User: A tyrosine on one of the target's helices meets two helices and a loop of my 70-residue minibinder. The target is an HTH araC/xylS-type domain-containing protein from Balneolaceae, possibly just one domain of it.

Target sequence: MSREQVDISHSIDILKSNLSEIARVSEWAGLMGYRCPKKFARKFLRHFSCRPQTYLVYVRIKSISHELRSEKKSNFEIARKYGIPDEIALNKFINYHLNCSPTDLKYMPEKKLEEKVEIFGSKVR

Starting binder: QEPELSEEEFLAELDELEDLFYTMVFRNPGYSEEQIRRFVERNAKSPEAREEMIRMVDRFFNGESAYPNQ

Backbone model:
Amino acid sequence: MSREQVDISHSIDILKSNLSEIARVSEWAGLMGYRCPKKFARKFLRHFSCRPQTYLVYVRIKSISHELRSEKKSNFEIARKYGIPDEIALNKFINYHLNCSPTDLKYMPEKKLEEKVEIFGSKVR
Amino acid sequence: QEPELSEEEFLAELDELEDLFYTMVFRNPGYSEEQIRRFVERNAKSPEAREEMIRMVDRFFNGESAYPNQ
């Protein structure tokens, strides 16, 4: 029995509105009503011309960077919000994708941050 | 314009493998490099996906960024 699937065109808005619950493509696909993450990934690719895994990481990196710079939450609180167990794992996540630390992201000039995040986003394929 | 089915299937496979890899390294850490390599060897269905994932594992465990041109 199929459940109603959400139109793929809404996938990015759903992701951005549920970043505390979506840390994996499988979780994203589940919220969109897909039983099979591969089917979700194919539809996403066909519609947006990019892989959902790389787009997911891109959105998470952007959101985490914003929260780090806002100074409203500790690094630990931010990690936990995004399903990351602690500050050490958050540091590894940021370092792996952006080659810098959470502290670097917090204090770098906005233009430099935009450049780093945009370069990362341009490598979606 | 649609990508070819074989390319589409390759990219979907990468998504699945990368999703699991990120879980093993960022959400539930404690897996060794060898355990993750064995995971890739056992679960990648295509040689192309296997090769790409092994490169990702190597980059991660060598302390390299995901996108070394940055």
């Amino acid at each position: 029995m199929s459940r109603e699937q959400v139109d793929i065109s809404h996938s990015i808005d759903i992701l951005k509105s549920n970043l505390s619950e979506i840390a994996r493509v499988s979780e994203w696909a589940g919220l969109m009503g897909y039983r099979c993450p591969k089917k979700f990934a194919r539809k996403f690719l066909r519609h947006f011309s990019c892989r959902p895994q790389t787009y997911l990481v891109y959105v998470r990196i952007k959101s985490i960077s914003h929260e780090l710079r806002s100074e409203k939450k500790s690094n630990f609180e931010i990690a936990r919000k995004y399903g990351i167990p602690d500050e050490i794992a958050l540091n590894k996540f940021i370092n792996y994708h952006l080659n810098c630390s959470p502290t670097d992201l917090k204090y770098m000039p906005e233009k430099k941050l935009e450049e780093k995040v945009e370069i990362f986003g341009s490598k979606v394929r | 314009q649609e990508p070819e089915l074989s390319e589409e299937e390759f990219l979907a496979e990468l998504d699945e493998l990368e999703d699991l890899f990120y879980t093993m390294v960022f959400r539930n850490p404690g897996y060794s490099e060898e355990q993750i390599r064995r995971f890739v060897e056992r679960n990648a269905k295509s040689p192309e996906a296997r090769e790409e994932m092994i490169r990702m594992v190597d980059r991660f465990f060598n302390g390299e960024s995901a996108y070394p041109n940055q």

How does the binder sit?

Expert: Its first helix lies along basic target residues, including R24, K38 and R51, and reaches an aromatic patch around that tyrosine, Y96. The structures are modeled, so every binding effect here is a prediction, not a measurement.

User: Can you tell me whether D15Y, in the binder's first helix, improves predicted affinity?

Expert: No, predicted affinity drops. Binder D15 forms a salt bridge with target R51 and a hydrogen bond to the backbone of target Q53. Tyrosine is bulky and uncharged, which probably suits that spot poorly, but the variant has no reliable pose to inspect.

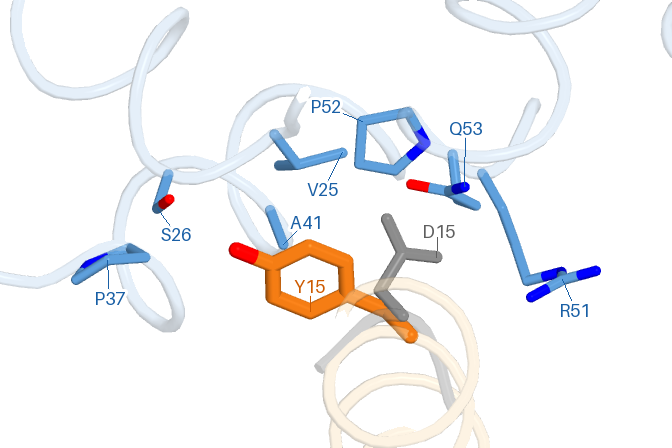
D15Y near target R51, P52 and Q53, with the old side chain gray, the new one orange and target residues blue. In every panel, a dashed line is a polar contact in that particular model; the text follows the consensus of the predictions, so the two can differ.

User: Classify the expected effect of N69Y on binding: increased, decreased or unchanged?

Expert: Essentially unchanged. Binder N69, in the tail, only grazes target K123, and the tyrosine finds no lasting partner.

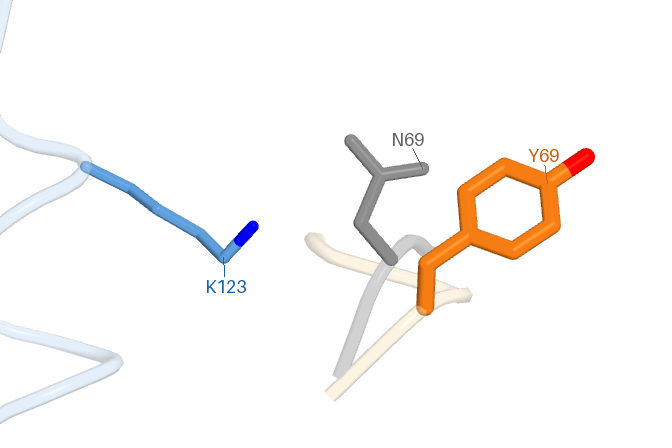
N69Y beside target K123.

User: How does A12G look for binding?

Expert: Unremarkable, with predicted binding about the same. On the first helix, binder A12 just brushes target K38, A41 and R42, so there seems little to lose. Glycine makes no stable contact, and binder D15 loses its hydrogen bond to target Q53.

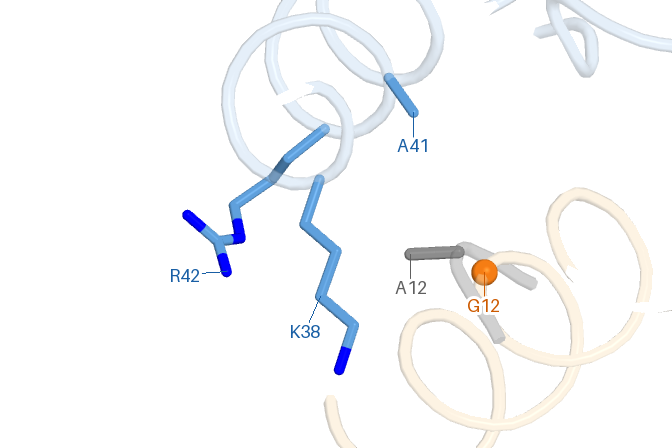
A12G near target K38, A41 and R42.

User: Does L14G improve predicted affinity?

Expert: No, it falls sharply, and the pose becomes uncertain. Binder L14 hardly touches target R51, so contacts don't explain this. Losing leucine's bulk to a flexible glycine may destabilize the first helix.

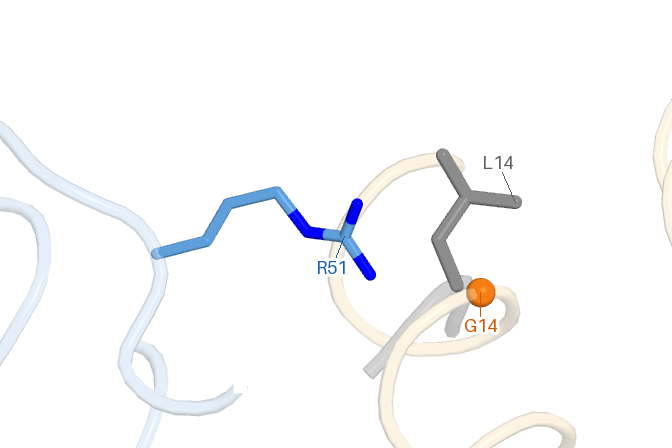
L14G beside target R51.

User: How would you classify a step combining D15S, E16D and F26E?

Expert: Predicted binding is decreased, with no dependable pose. Serine removes the charge paired with target R51, aspartate shortens the reach toward target K38, and glutamate replaces a ring nestled against target K92, F93, Y96 and H97. Any of these could contribute.

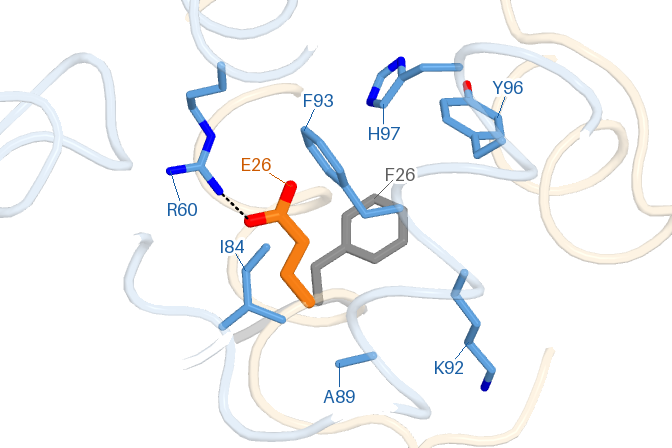
F26E among target K92, F93, Y96 and H97.

User: How do E18R, F26Y and F60P look together?

Expert: Very poor; predicted binding deteriorates greatly, and no pose is trustworthy. E18R turns a salt-bridge partner of target R51 into a like charge. F26Y adds a hydroxyl at the aromatic patch. F60P removes a ring from target Y96 and puts proline in the binder's third helix. Their effects can't be separated.

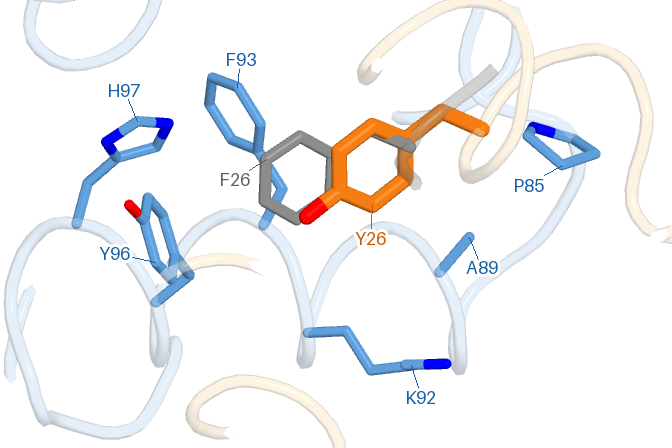
F26Y near target F93, Y96 and H97.

User: Is T23D expected to improve affinity?

Expert: Yes, predicted affinity improves. Binder T23 hydrogen-bonds to target R24, while aspartate rests against that arginine, plausibly helped by their opposite charges. Binder E8 loses contact with target L45, but T23D is carried forward in the best design so far.

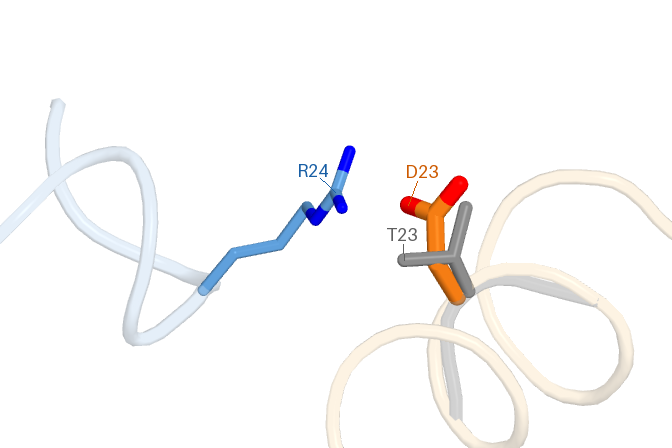
T23D beside target R24.

User: With that in place, how would you classify A12V?

Expert: Predicted binding is increased. Alanine touches target K38, whereas valine reaches both K38 and R42, and binder E8 gains a salt bridge with target R42. The larger side chain probably fills space against the nonpolar stems of those basic residues. A12V stays too.

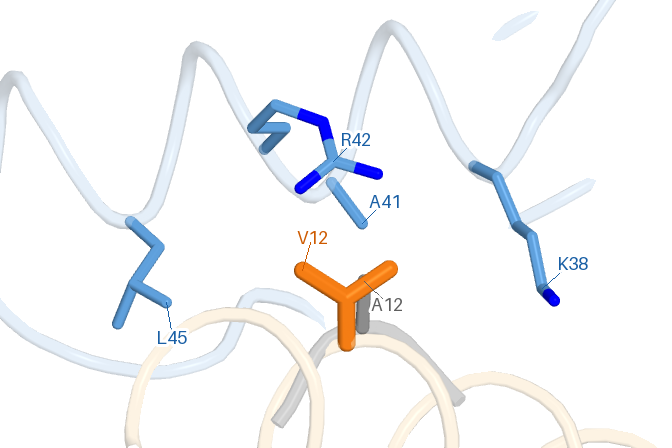
A12V near target K38, A41, R42 and L45.

User: How does R27Q look?

Expert: Unremarkable; modeled binding holds level. Binder R27, ending the first helix, pairs with target E27 but sits close to the positive target R24. Glutamine gives up both attraction and repulsion, which may cancel, and keeps contact with target A23. A salt bridge from binder D23 to target R24 also goes. This replacement isn't kept here.

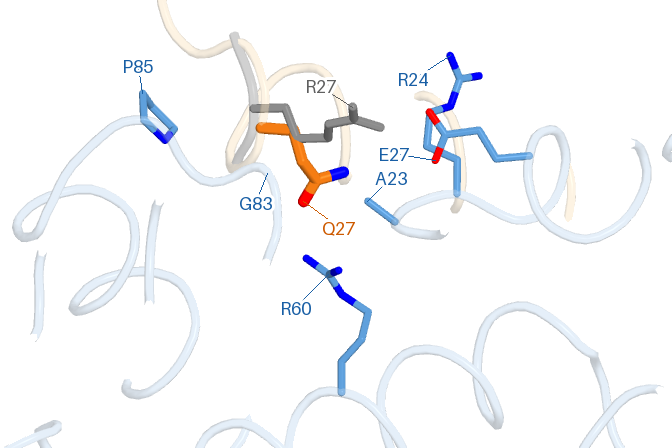
R27Q near target A23, R24 and E27.

User: Does Y67F raise predicted affinity?

Expert: No, it is steady. Either ring in the binder's tail lies against target F120 and K123, so the hydroxyl appears dispensable. Binder D15 loses its salt bridge to target R51 in this model, without evident cost.

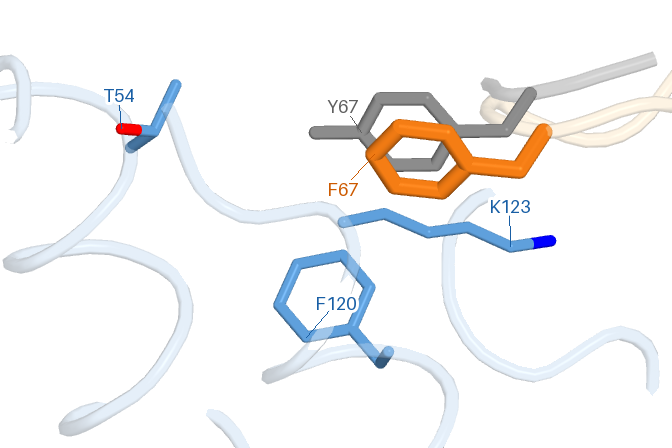
Y67F near target F120 and K123.

User: Classify R27M, R38A and M53A together.

Expert: Predicted binding is about unchanged. Methionine, like glutamine, retains only the contact with target A23. Binder positions 38 and 53, in the second and third helices, have no regular target partner before or after. Binder A66 gains contact with target H97, while the bridge from binder D15 again lapses.

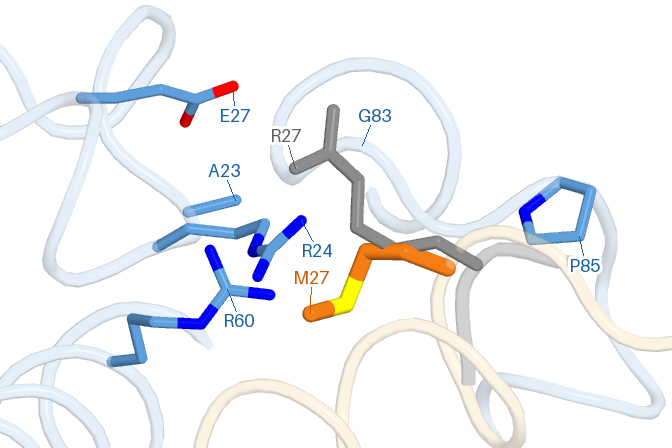
R27M near target A23, R24 and E27.

User: How does a step with E18K, R27K and F60Y look?

Expert: Very poor; computed binding deteriorates steeply, and the binder shifts position. Binder K18 pairs with target D104 instead of R51, binder K27 moves to target Y107, and binder Y60 leaves target Y96. Binder Y22 and A66 lose their hydrogen bonds to the aromatic patch. Reversing the charge beside target R51 is a plausible cause, though it is never tested alone.

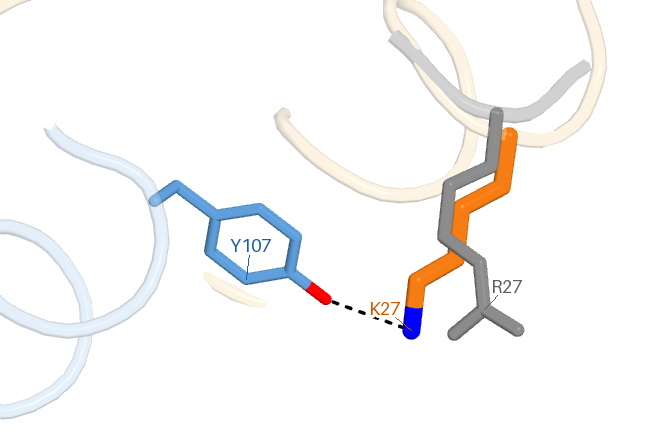
R27K near target Y107, with the old binder laid onto the new pose.

User: Do L20E, Y22F and R27Q together improve predicted affinity?

Expert: Yes, it improves. Binder L20 only skims target R24, whereas glutamate forms a salt bridge with it. Binder F22 gives up tyrosine's hydrogen bond to target H97 but still lies against target Q53, V57 and H97, trading F93 for Y96. Binder Q27 keeps target A23. Elsewhere, binder D19 gains a hydrogen bond to target Q53, and binder S65 meets target Y96 and N99.

R27Q is neutral alone, which points toward the other replacements or the combination. All three join the best design so far.

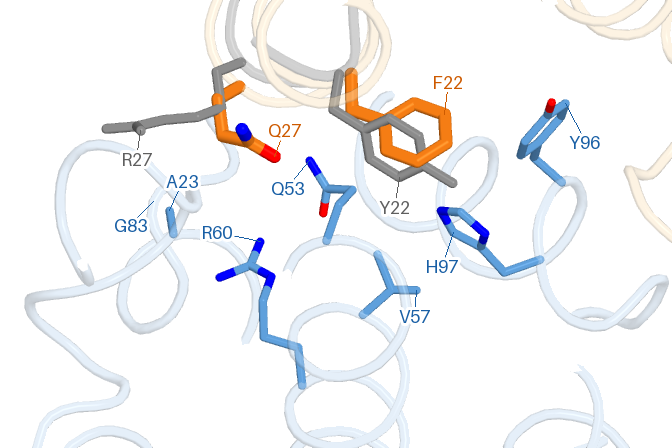
Y22F and R27Q near target A23, Q53, V57, Y96 and H97.

User: How would you classify L11K, E16L and D19L?

Expert: Predicted binding is greatly decreased. Binder K11 still touches target L45 and R51, but brings positive charge near the arginine. Binder L16 touches target P37 and K38 without the former salt bridge. Binder L19 keeps only target V25, losing aspartate's bridge to target R24 and hydrogen bonds to target Q53 and the V25 and S26 backbone. Nonpolar contact seemingly can't replace this polar network, though no replacement is isolated.

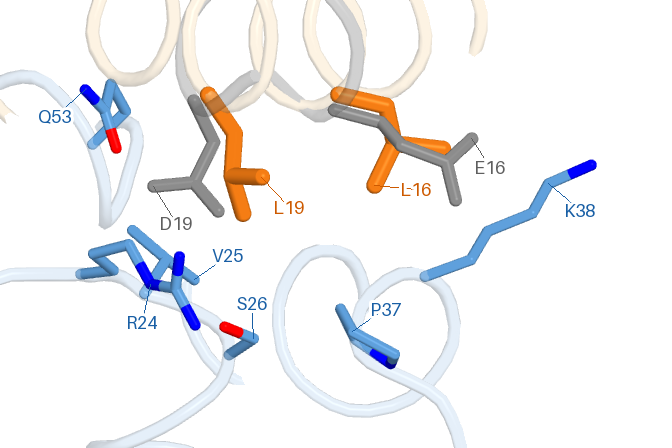
D19L and E16L near target R24, V25, S26, K38 and Q53.

User: How do D19Y, F26L and Q70E look?

Expert: Very poor; expected binding is much weaker. Binder Y19 merely leans on target R24, losing the same polar network. Binder L26 touches target A89 and F93 but leaves K92 and Y96. In the tail, E70 trades a backbone hydrogen bond to target K116 for a salt bridge with target K123. Binder E20 also loses its bridge, and binder F22 parts from target Q53 and V57. Both steps removing D19 fare badly, which suggests, without proving, that it matters.

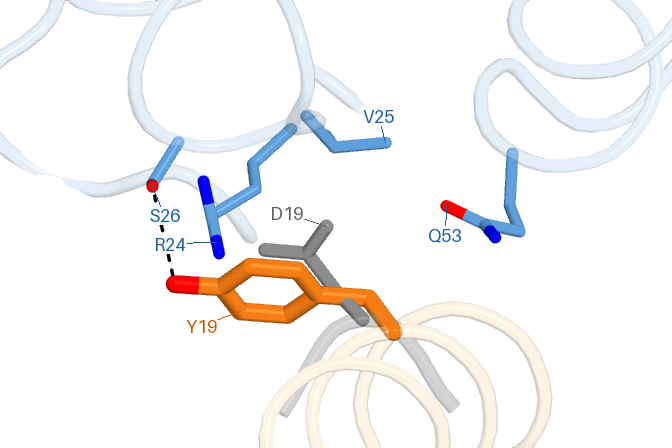
D19Y near target R24, V25, S26 and Q53.

User: Do M56Y, E64V and S65I improve predicted affinity?

Expert: No, it is roughly steady. Binder positions 56, in the third helix, and 64, in the tail, remain marginal contacts, while I65 loses serine's hold on target Y96 and N99. Binder A66 also leaves target Y96, and binder Y67 leaves target F120. New contacts may compensate: binder R59 hydrogen-bonds to the target Y96 backbone, and binder F10 reaches target R125.

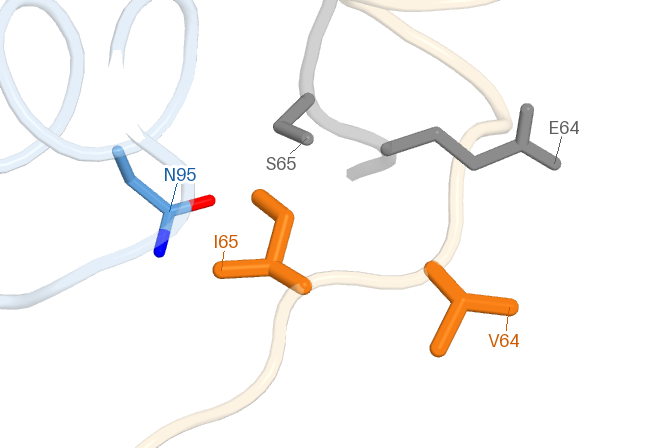
S65I and E64V near target N95, with the old binder laid onto the new pose.

User: Which design is best overall?

Expert: The one carrying A12V, L20E, Y22F, T23D and R27Q. Its predicted binding is far better than the starting binder's, and its interface is modeled with confidence.

Final binder: QEPELSEEEFLVELDELEDEFFDMVFQNPGYSEEQIRRFVERNAKSPEAREEMIRMVDRFFNGESAYPNQ

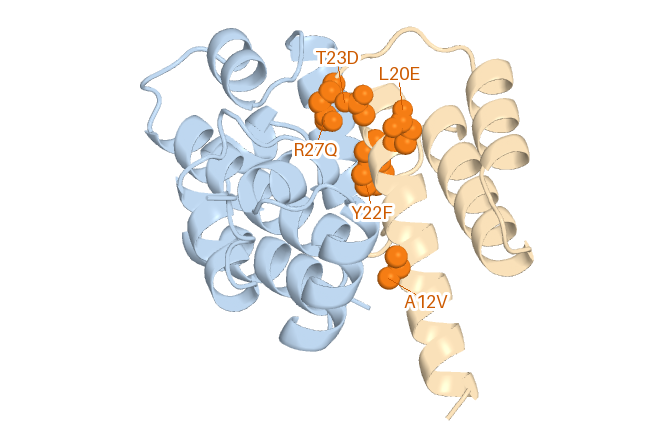
The final complex, with the target pale blue, the binder pale orange and side chains that differ from the start as orange spheres.

User: What does this target want from a binder?

Expert: The predictions favor an acidic first helix. Binder E8 pairs with target R42 and R46, E16 with target K38, and D15 and E18 with target R51. Binder D19, E20 and D23 surround target R24, with D19 also bonding to the nearby backbone.

They also favor valine at binder position 12, leucine retained at 14, and the binder's F22, F26 and F60 rings against the aromatic patch around target Y96, although the evidence for those rings comes from combined replacements. Binder position 27 and the tail tolerate the changes tried alone there.

The models argue against glycine at 14 and tyrosine at 15. More tentatively, avoid positive charge near target R51, hydrophobic replacements for binder D19, and giving up binder F26.